User: What is the target, and where does the antibody sit on it?

Advisor: It is a BED-type domain-containing protein from bdelloid rotifers, possibly just one domain of it. The site combines helices, loops and strand residues. All structures and binding outcomes here are computed predictions, and none comes from an assay.

User: Here is the target sequence: MPDSKKDIERKKKDMIEKLKSGELIAHAGPPLASHEFFWEHLSRIKYSNDQYQPFVQCQLCYEILSYSISNGTSTISSHVTNCLDKSNQIKKE

And here is the starting antibody Fv: VH: QVQLQESGPGLVKPSQTLSLTCSFSGFSLRSGVDSFGWIRQPSGKGLEWLAHIGPLDATVYNPSLKSRLTISKDTSKNQVSLKITSVTAADTAVYFCAHETSGWRYFDYWGQGTLVTVSS VL: DIQMTQSTSSLSASVGDRVTITCRASQSIEGNLNWYQQKPGKAVKLLIYYASSLQSGVPSRFSGSGSGTDYTLTISSLQQEDFATYFCQQYYTYPWTFGQGTKLEIK

Computed backbone of the complex, before any changes:
């Protein structure tokens, strides 16, 4: 459990460097292709050969989030909602 | 109407810091999705993307300028700023600011540009 | 860095002509490409995003196409107001890069 969490954080750091170098792509899909609002602000991470990684990057804050099709979307949806609330500042609670 | 307007010093001496300000109107920074970029165009040359700032102040820089760049945003003044340190004649260009809806990856609104000349 | 090449720096055409401007990426960019119009004394204008999507308010005579490394902007019937320089831009990887531009001149 602790080693698995440390491995994920190490992988996220590695991905940041690979995104900077262009080895990884934060892939923007076709505009408005999904009814799910939060996908407009998320990019899936992949290599150029369509090898998708189990991560997305938030375009509102540039953080890397774990995501796979089997995990569902509740975590990434909540993250985008939180980023929008923070940036709006109208919802100070 | 969305409008962006660049403001700069016009003339800067070599080795000094170039400071640029972009003022905008027609939308609020509090929309939660507004990102801004700086792009420059040397005389008779193509466009070069410099920097980008998101709604939560996360930044991305063109690595070709080796960390000479600082982009910042002041939401209370509806302003985005760019600083370039240690300027040389190669930094002489027209400087544009531009808007992006975060994640859409295109600049839908641009300013008219401001010329900055680096000369002794 | 992904280099964007517009092989034609200047193109002459007449009002009413069909004009095609090309852009080539140094690697596949999977449609992650925009087209912009720059007129003297005016702000740069977005025409096409995601290779082929027409921006709101842009006349329907403009269209974009392409995939992989090769992209085109087409003006189906050139108008006098279409005198401008046209740039492609990729957003597949950072840094985002532009083609050097194609200046469209009336004959």
């Amino acid at each position: 459990m602790p080693d698995s969490k440390k491995d994920i954080e190490r992988k996220k750091k590695d991905m940041i460097e690979k995104l900077k170098s262009g080895e990884l792509i934060a892939h923007a899909g076709p505009p408005l292709a999904s009814h799910e609002f939060f996908w407009e602000h998320l990019s899936r991470i992949k290599y150029s050969n369509d090898q998708y990684q189990p991560f997305v990057q938030c375009q509102l804050c540039y953080e890397i989030l774990s995501y796979s099709i089997s995990n569902g979307t509740s975590t990434i949806s909540s993250h985008v909602t939180n980023c929008l609330d923070k940036s709006n500042q109208i919802k100070k609670e | 109407q969305v409008q962006l307007q660049e403001s700069g010093p016009g003339l800067v001496k070599p080795s000094q810091t170039l400071s640029l300000t972009c003022s905008f109107s027609g939308f609020s920074l509090r929309s939660g999705v507004d990102s801004f970029g700086w792009i420059r165009q040397p005389s008779g040359k193509g466009l070069e993307w410099l920097a980008h700032i998101g709604p939560l102040d996360a930044t991305v820089y063109n690595p070709s300028l080796k960390s000479r760049l600082t982009i910042s945003k002041d939401t209370s003044k509806n302003q985005v700023s760019l600083k370039i340190t240690s300027v040389t004649a190669a930094d002489t260009a027209v400087y544009f600011c531009a808007h992006e809806t975060s994640g859409w990856r295109y600049f839908d609104y641009w300013g008219q540009g401001t010329l900055v000349t680096v000369s002794s | 860095d992904i280099q964007m090449t517009q092989s034609t720096s200047s193109l002459s055409a007449s009002v009413g002509d069909r004009v095609t401007i090309t852009c080539r990426a140094s690697q596949s960019i999977e449609g992650n490409l925009n087209w912009y119009q720059q007129k003297p004394g005016k702000a740069v204008k977005l025409l096409i995003y995601y290779a082929s999507s027409l921006q709101s308010g842009v006349p329907s005579r403009f269209s974009g196409s392409g995939s992989g490394t090769d992209y085109t902007l087409t003006i189906s019937s050139l108008q006098q107001e279409d005198f401008a320089t046209y740039f492609c831009q990729q957003y597949y990887t950072y840094p985002w890069t532009f083609g050097q531009g194609t200046k469209l001149e009336i004959k």

How do they meet?

Advisor: With each chain numbered sequentially, heavy CDR2 lies against target L60, C61 and Y62, heavy CDR1 reaches target H41 and S87, and heavy CDR3 hydrogen-bonds around target Q59. The light chain meets target G22, I25 and K46. Each variant is compared with the parent sequence, meaning the best design so far.

User: What does heavy T59Y do?

Advisor: Heavy T59, in CDR2, only grazes target Y62. The swap leaves predicted binding about the same, so the parent sequence stays. Tyrosine makes similarly faint contact, suggesting that its ring adds little to the interface.

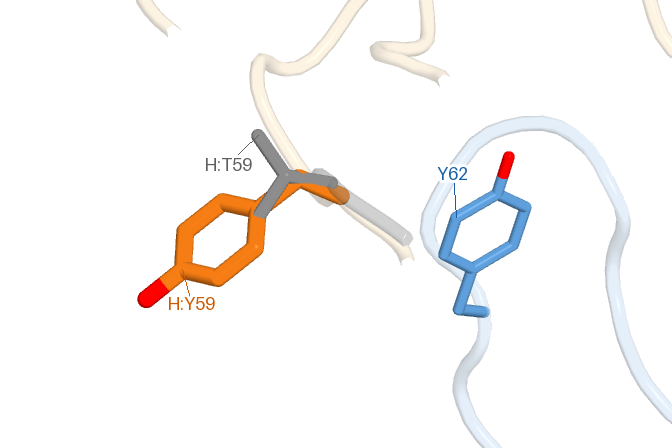
Heavy T59Y beside target Y62, with the old side chain gray, the new one orange and the target blue. These views use one predicted model apiece and draw its polar contacts as dashes; the text goes by what most predictions agree on, which may be fewer bonds.

User: And heavy R30H?

Advisor: Heavy R30, in CDR1, brushes target N88. This variant is level with the parent sequence in silico and is not kept. Histidine rests against target K91, a contact that apparently brings no net benefit.

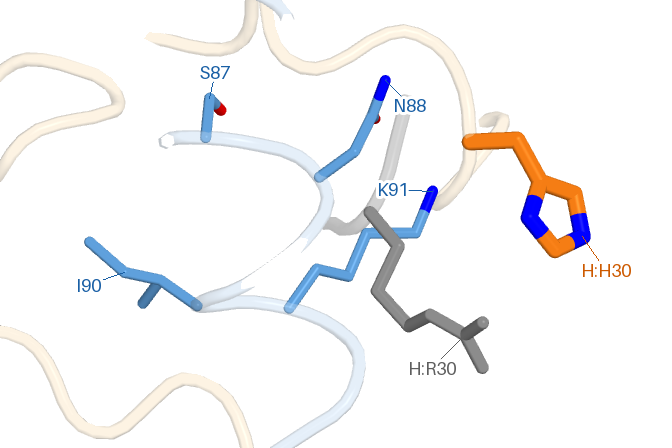
Heavy R30H with target S87, N88, I90 and K91.

User: What about heavy R30S together with heavy V60I?

Advisor: Heavy R30 skims target N88, while heavy V60, in CDR2, leans on target Y62. The pair gives a predicted gain, and both swaps enter the parent sequence. Serine lightly touches target K91, and isoleucine stays against target Y62. The larger hydrophobic side chain may fit that ring better, or losing arginine may ease repulsion near the lysine, but neither swap can be credited alone.

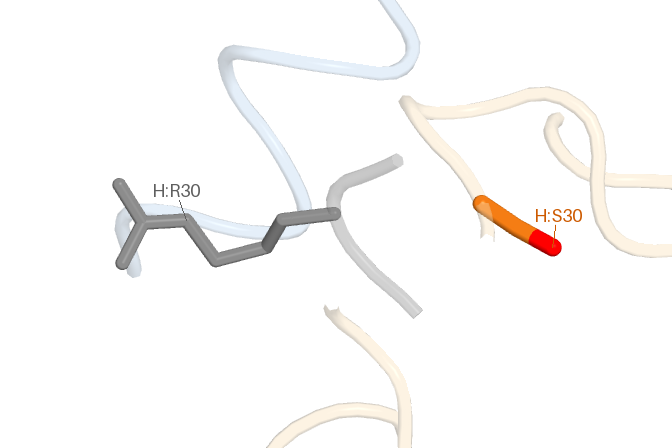
Heavy R30S, with the old binder overlaid on the new pose and no target residue near enough to draw.

User: How does heavy A58Y fare?

Advisor: Heavy A58, in CDR2, nestles against target C61 and Y62. The predicted loss is large, and alanine stays. The variant cannot be placed reliably on the target, so its contacts are unknown. Most likely, a space suited to a methyl group cannot hold an aromatic ring.

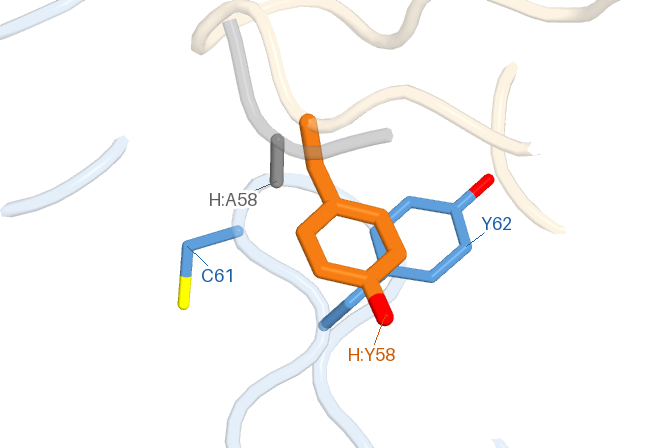
Heavy A58Y with target C61 and Y62.

User: What happens with heavy W104K?

Advisor: Heavy W104, in CDR3, has only glancing contact with target E40. The variant outperforms the parent sequence in silico and replaces it. Lysine itself finds no stable partner. Elsewhere, heavy L29 gains contact and a backbone hydrogen bond with target K91, and heavy L56 reaches target L60, while heavy V33 and S102 let go of target H41. Shedding bulk may let the loops resettle, though the contacts offer no direct explanation.

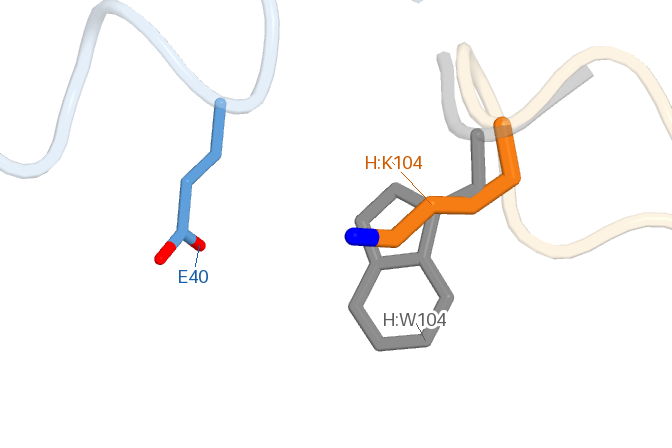
Heavy W104K with target E40.

User: And light E30D?

Advisor: Light E30, in CDR1, forms a salt bridge with target K46 while lying near the like-charged target D50. The swap is predicted to diminish binding and is dropped. Aspartate keeps both the bridge and the unfavorable neighbor, so the contacts do not explain the result. Its shorter reach may make the bridge less comfortable.

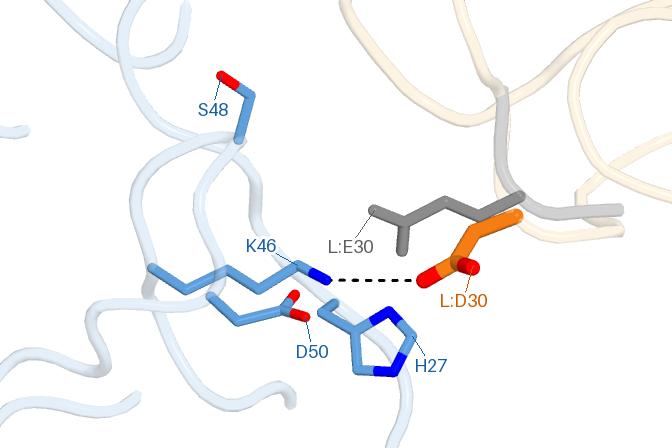
Light E30D with target H27, K46, S48 and D50.

User: What does heavy L56F do?

Advisor: Heavy L56, in CDR2, sits among target L60, C61, C83, K86 and S87. Phenylalanine underperforms in silico, so leucine remains. The ring keeps those neighbors and adds target I90, but the pose shifts. Heavy K104 gains a salt bridge to target E40 and heavy V33 meets target L84, while heavy P55 loses target L60 and heavy L29 loses target K91. The extra bulk probably levers the antibody out of a better fit.

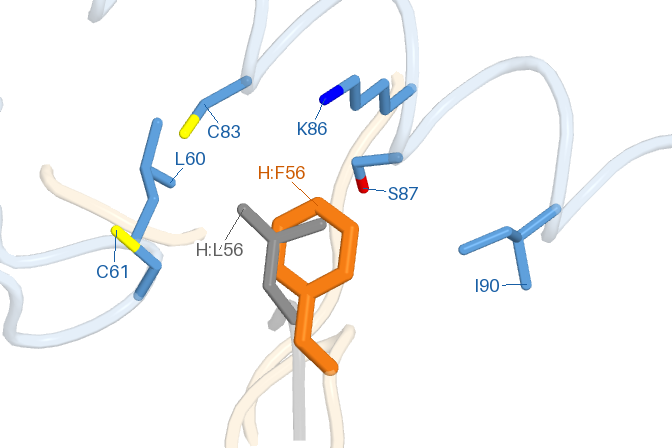
Heavy L56F with target L60, C61, C83, K86, S87 and I90.

User: How about heavy S31R with heavy I53L?

Advisor: Heavy S31, in CDR1, lies at the fringe of target L84, N88 and K91, and heavy I53, in CDR2, grazes target Y62. Together the swaps bring a predicted loss, and neither is kept. Both new side chains remain marginal, while heavy L29 and framework residue heavy T75 lose target K91. Arginine may repel that lysine, but the leucine could also be responsible.

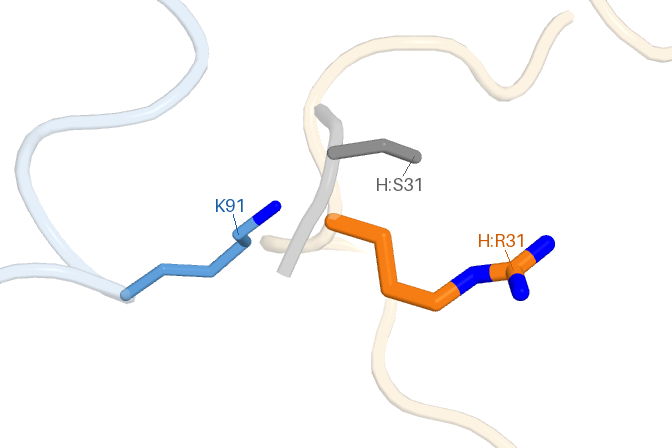
Heavy S31R with target K91, the old binder overlaid on the new pose.

User: And heavy S102T?

Advisor: Heavy S102, in CDR3, hydrogen-bonds to the backbone of target Q59. Threonine is predicted to diminish binding, so serine stays. The new residue presses against target Q59 and L60 without that bond, and heavy D34 gains a salt bridge to target K91. The added methyl group plausibly turns the hydroxyl away from its partner.

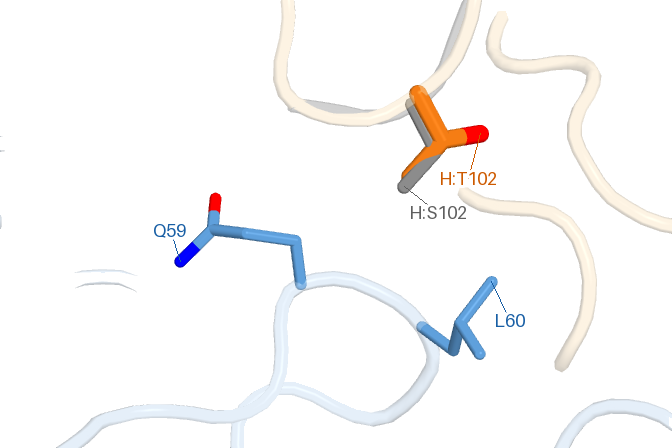
Heavy S102T with target Q59 and L60.

User: What comes of light Y94E?

Advisor: Light Y94, in CDR3, skims target L19, K20, S21 and G22. This variant underperforms in silico and is set aside. Glutamate just reaches target K20, forming no salt bridge, and heavy L29 no longer rests against target K91. The broad ring may provide loose surface coverage that a charged side chain cannot replace.

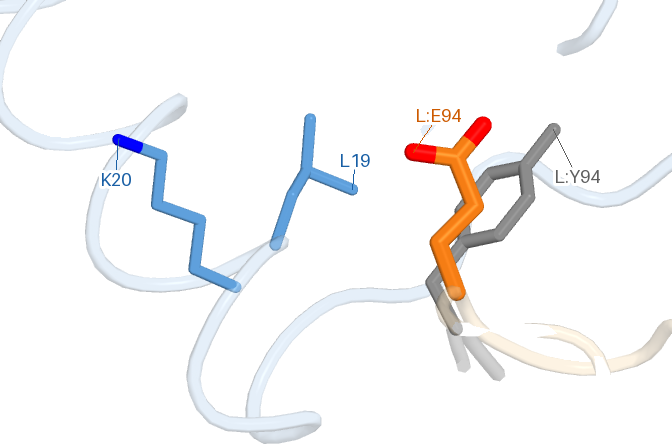
Light Y94E with target L19 and K20.

User: What about heavy L29I with light Y94N?

Advisor: Heavy L29 lies against target K91 and makes a backbone hydrogen bond to it, while light Y94 brushes target L19 through G22. The result is a large predicted loss, leaving the parent sequence unchanged. Isoleucine has no lasting contact, and asparagine faintly touches target L19, K20 and G22. Heavy T75 also loses target K91, although light Y92 gains contact and a hydrogen bond with target K46. Loosening both edges of the site may be costly, but the swaps' effects cannot be separated.

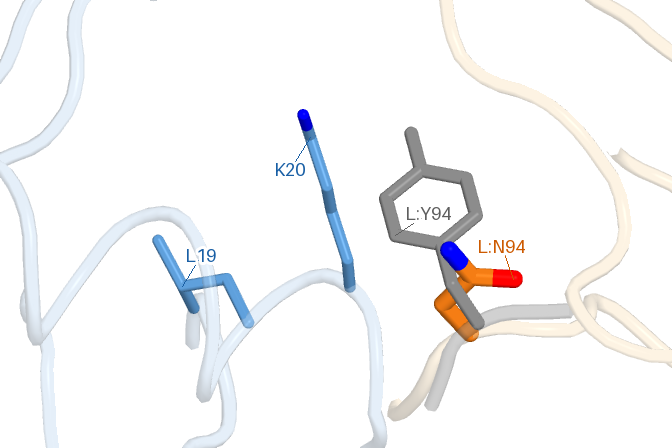
Light Y94N with target L19 and K20.

User: And heavy S102T with light Y94T?

Advisor: Heavy S102 bonds to the backbone of target Q59, and light Y94 lies loosely along target L19 through G22. The combination underperforms in silico and is not carried forward. Heavy T102 meets target L60 without the hydrogen bond, and light T94 has no consistent partner. The pose shifts, bringing heavy K104 to target E40 but separating heavy P55 and L56 from target L60 and C61, respectively. The missing bond echoes heavy S102T alone, while the light swap's share is uncertain.

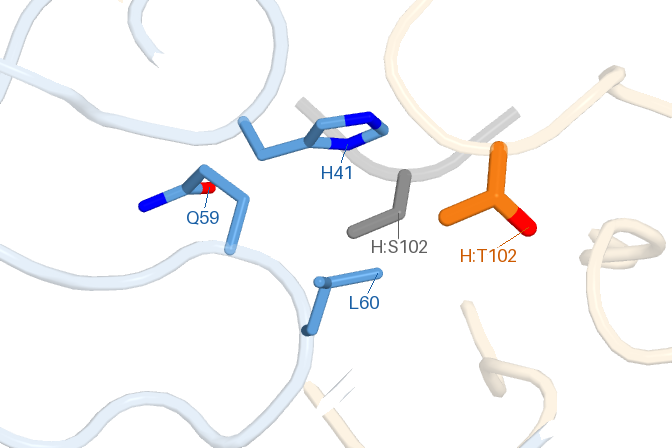
Heavy S102T with target H41, Q59 and L60.

User: How does light Y92R fare?

Advisor: Light Y92, in CDR3, rests on target I25. The swap is predicted to diminish binding sharply, so tyrosine is retained. Arginine still touches target I25 and adds a hydrogen bond to the backbone of target G22, while heavy K66 ends up near the like-charged target K20. An aromatic ring probably covers the isoleucine better, and positive charge may suit this lysine-bearing surface poorly.

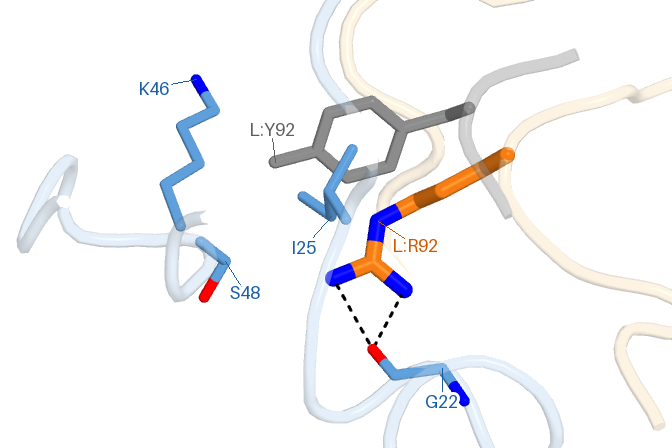
Light Y92R with target G22, I25, K46 and S48.

User: What does heavy L29Y do?

Advisor: Heavy L29 holds target K91 through close contact and a backbone hydrogen bond. Predicted binding is essentially unchanged, and the parent sequence stands. Tyrosine only grazes that lysine, which suggests that leucine's hold on it is dispensable.

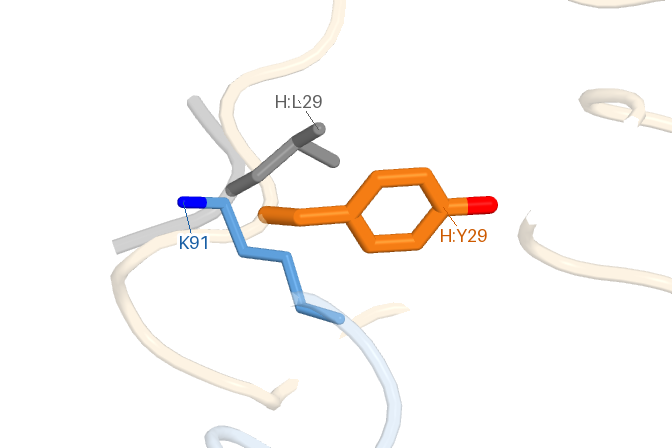
Heavy L29Y with target K91.

User: And heavy G54S?

Advisor: Heavy G54, in CDR2, makes scant contact with target L60 and Y62. Serine is predicted to boost binding and joins the parent sequence. It hydrogen-bonds to the backbone of target L60 and fits against target Y62. Heavy V33 regains target H41, while heavy L29 releases target K91. A small polar side chain likely fills a gap while satisfying an exposed backbone group.

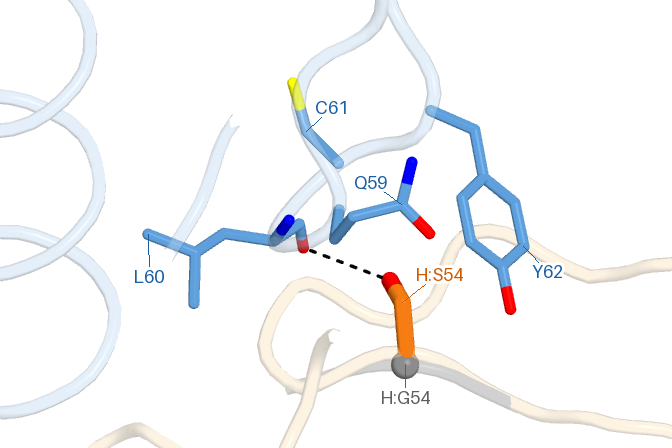
Heavy G54S with target Q59, L60, C61 and Y62.

User: Which design ranks highest overall?

Advisor: The variant carrying heavy R30S, G54S, V60I and W104K. It far outperforms the start in silico, and its interface is predicted with moderate confidence.

Its sequence is: VH: QVQLQESGPGLVKPSQTLSLTCSFSGFSLSSGVDSFGWIRQPSGKGLEWLAHISPLDATIYNPSLKSRLTISKDTSKNQVSLKITSVTAADTAVYFCAHETSGKRYFDYWGQGTLVTVSS VL: DIQMTQSTSSLSASVGDRVTITCRASQSIEGNLNWYQQKPGKAVKLLIYYASSLQSGVPSRFSGSGSGTDYTLTISSLQQEDFATYFCQQYYTYPWTFGQGTKLEIK

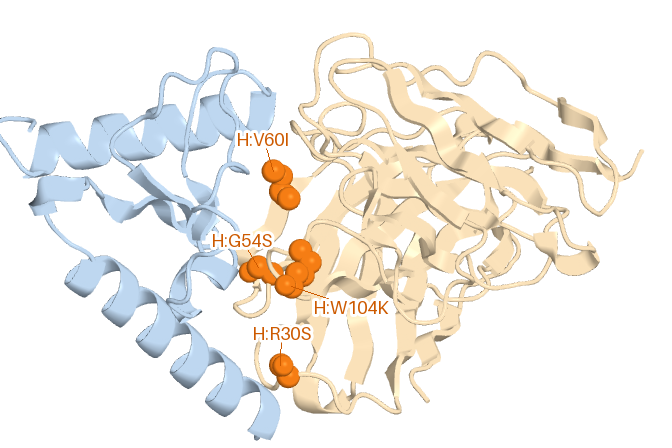
The whole final complex, with the target pale blue, the binder pale orange and side chains that differ from the start as orange spheres.

User: So what does this target want from a binder?

Advisor: The predictions favor a closely fitted heavy CDR2 over target L60, C61 and Y62: a small hydrogen-bonding serine at heavy 54, leucine at heavy 56, compact alanine at heavy 58 and an aliphatic side chain at heavy 60. They also favor heavy S102 bonding to the target Q59 backbone, and lysine over tryptophan at heavy 104. Heavy R105 bonds to target A26, S43 and Q59, and heavy D34 pairs with target K91, though neither is varied.

On the light chain, the preference is for glutamate at 30 facing target K46, an aromatic ring at 92 over target I25, and tyrosine at 94. Heavy 29, 30 and 59 tolerate some change. The predictions argue against aromatic bulk at heavy 56 or 58, threonine at heavy 102, a shorter acid at light 30, arginine at light 92 and glutamate at light 94, even where a swap adds a contact.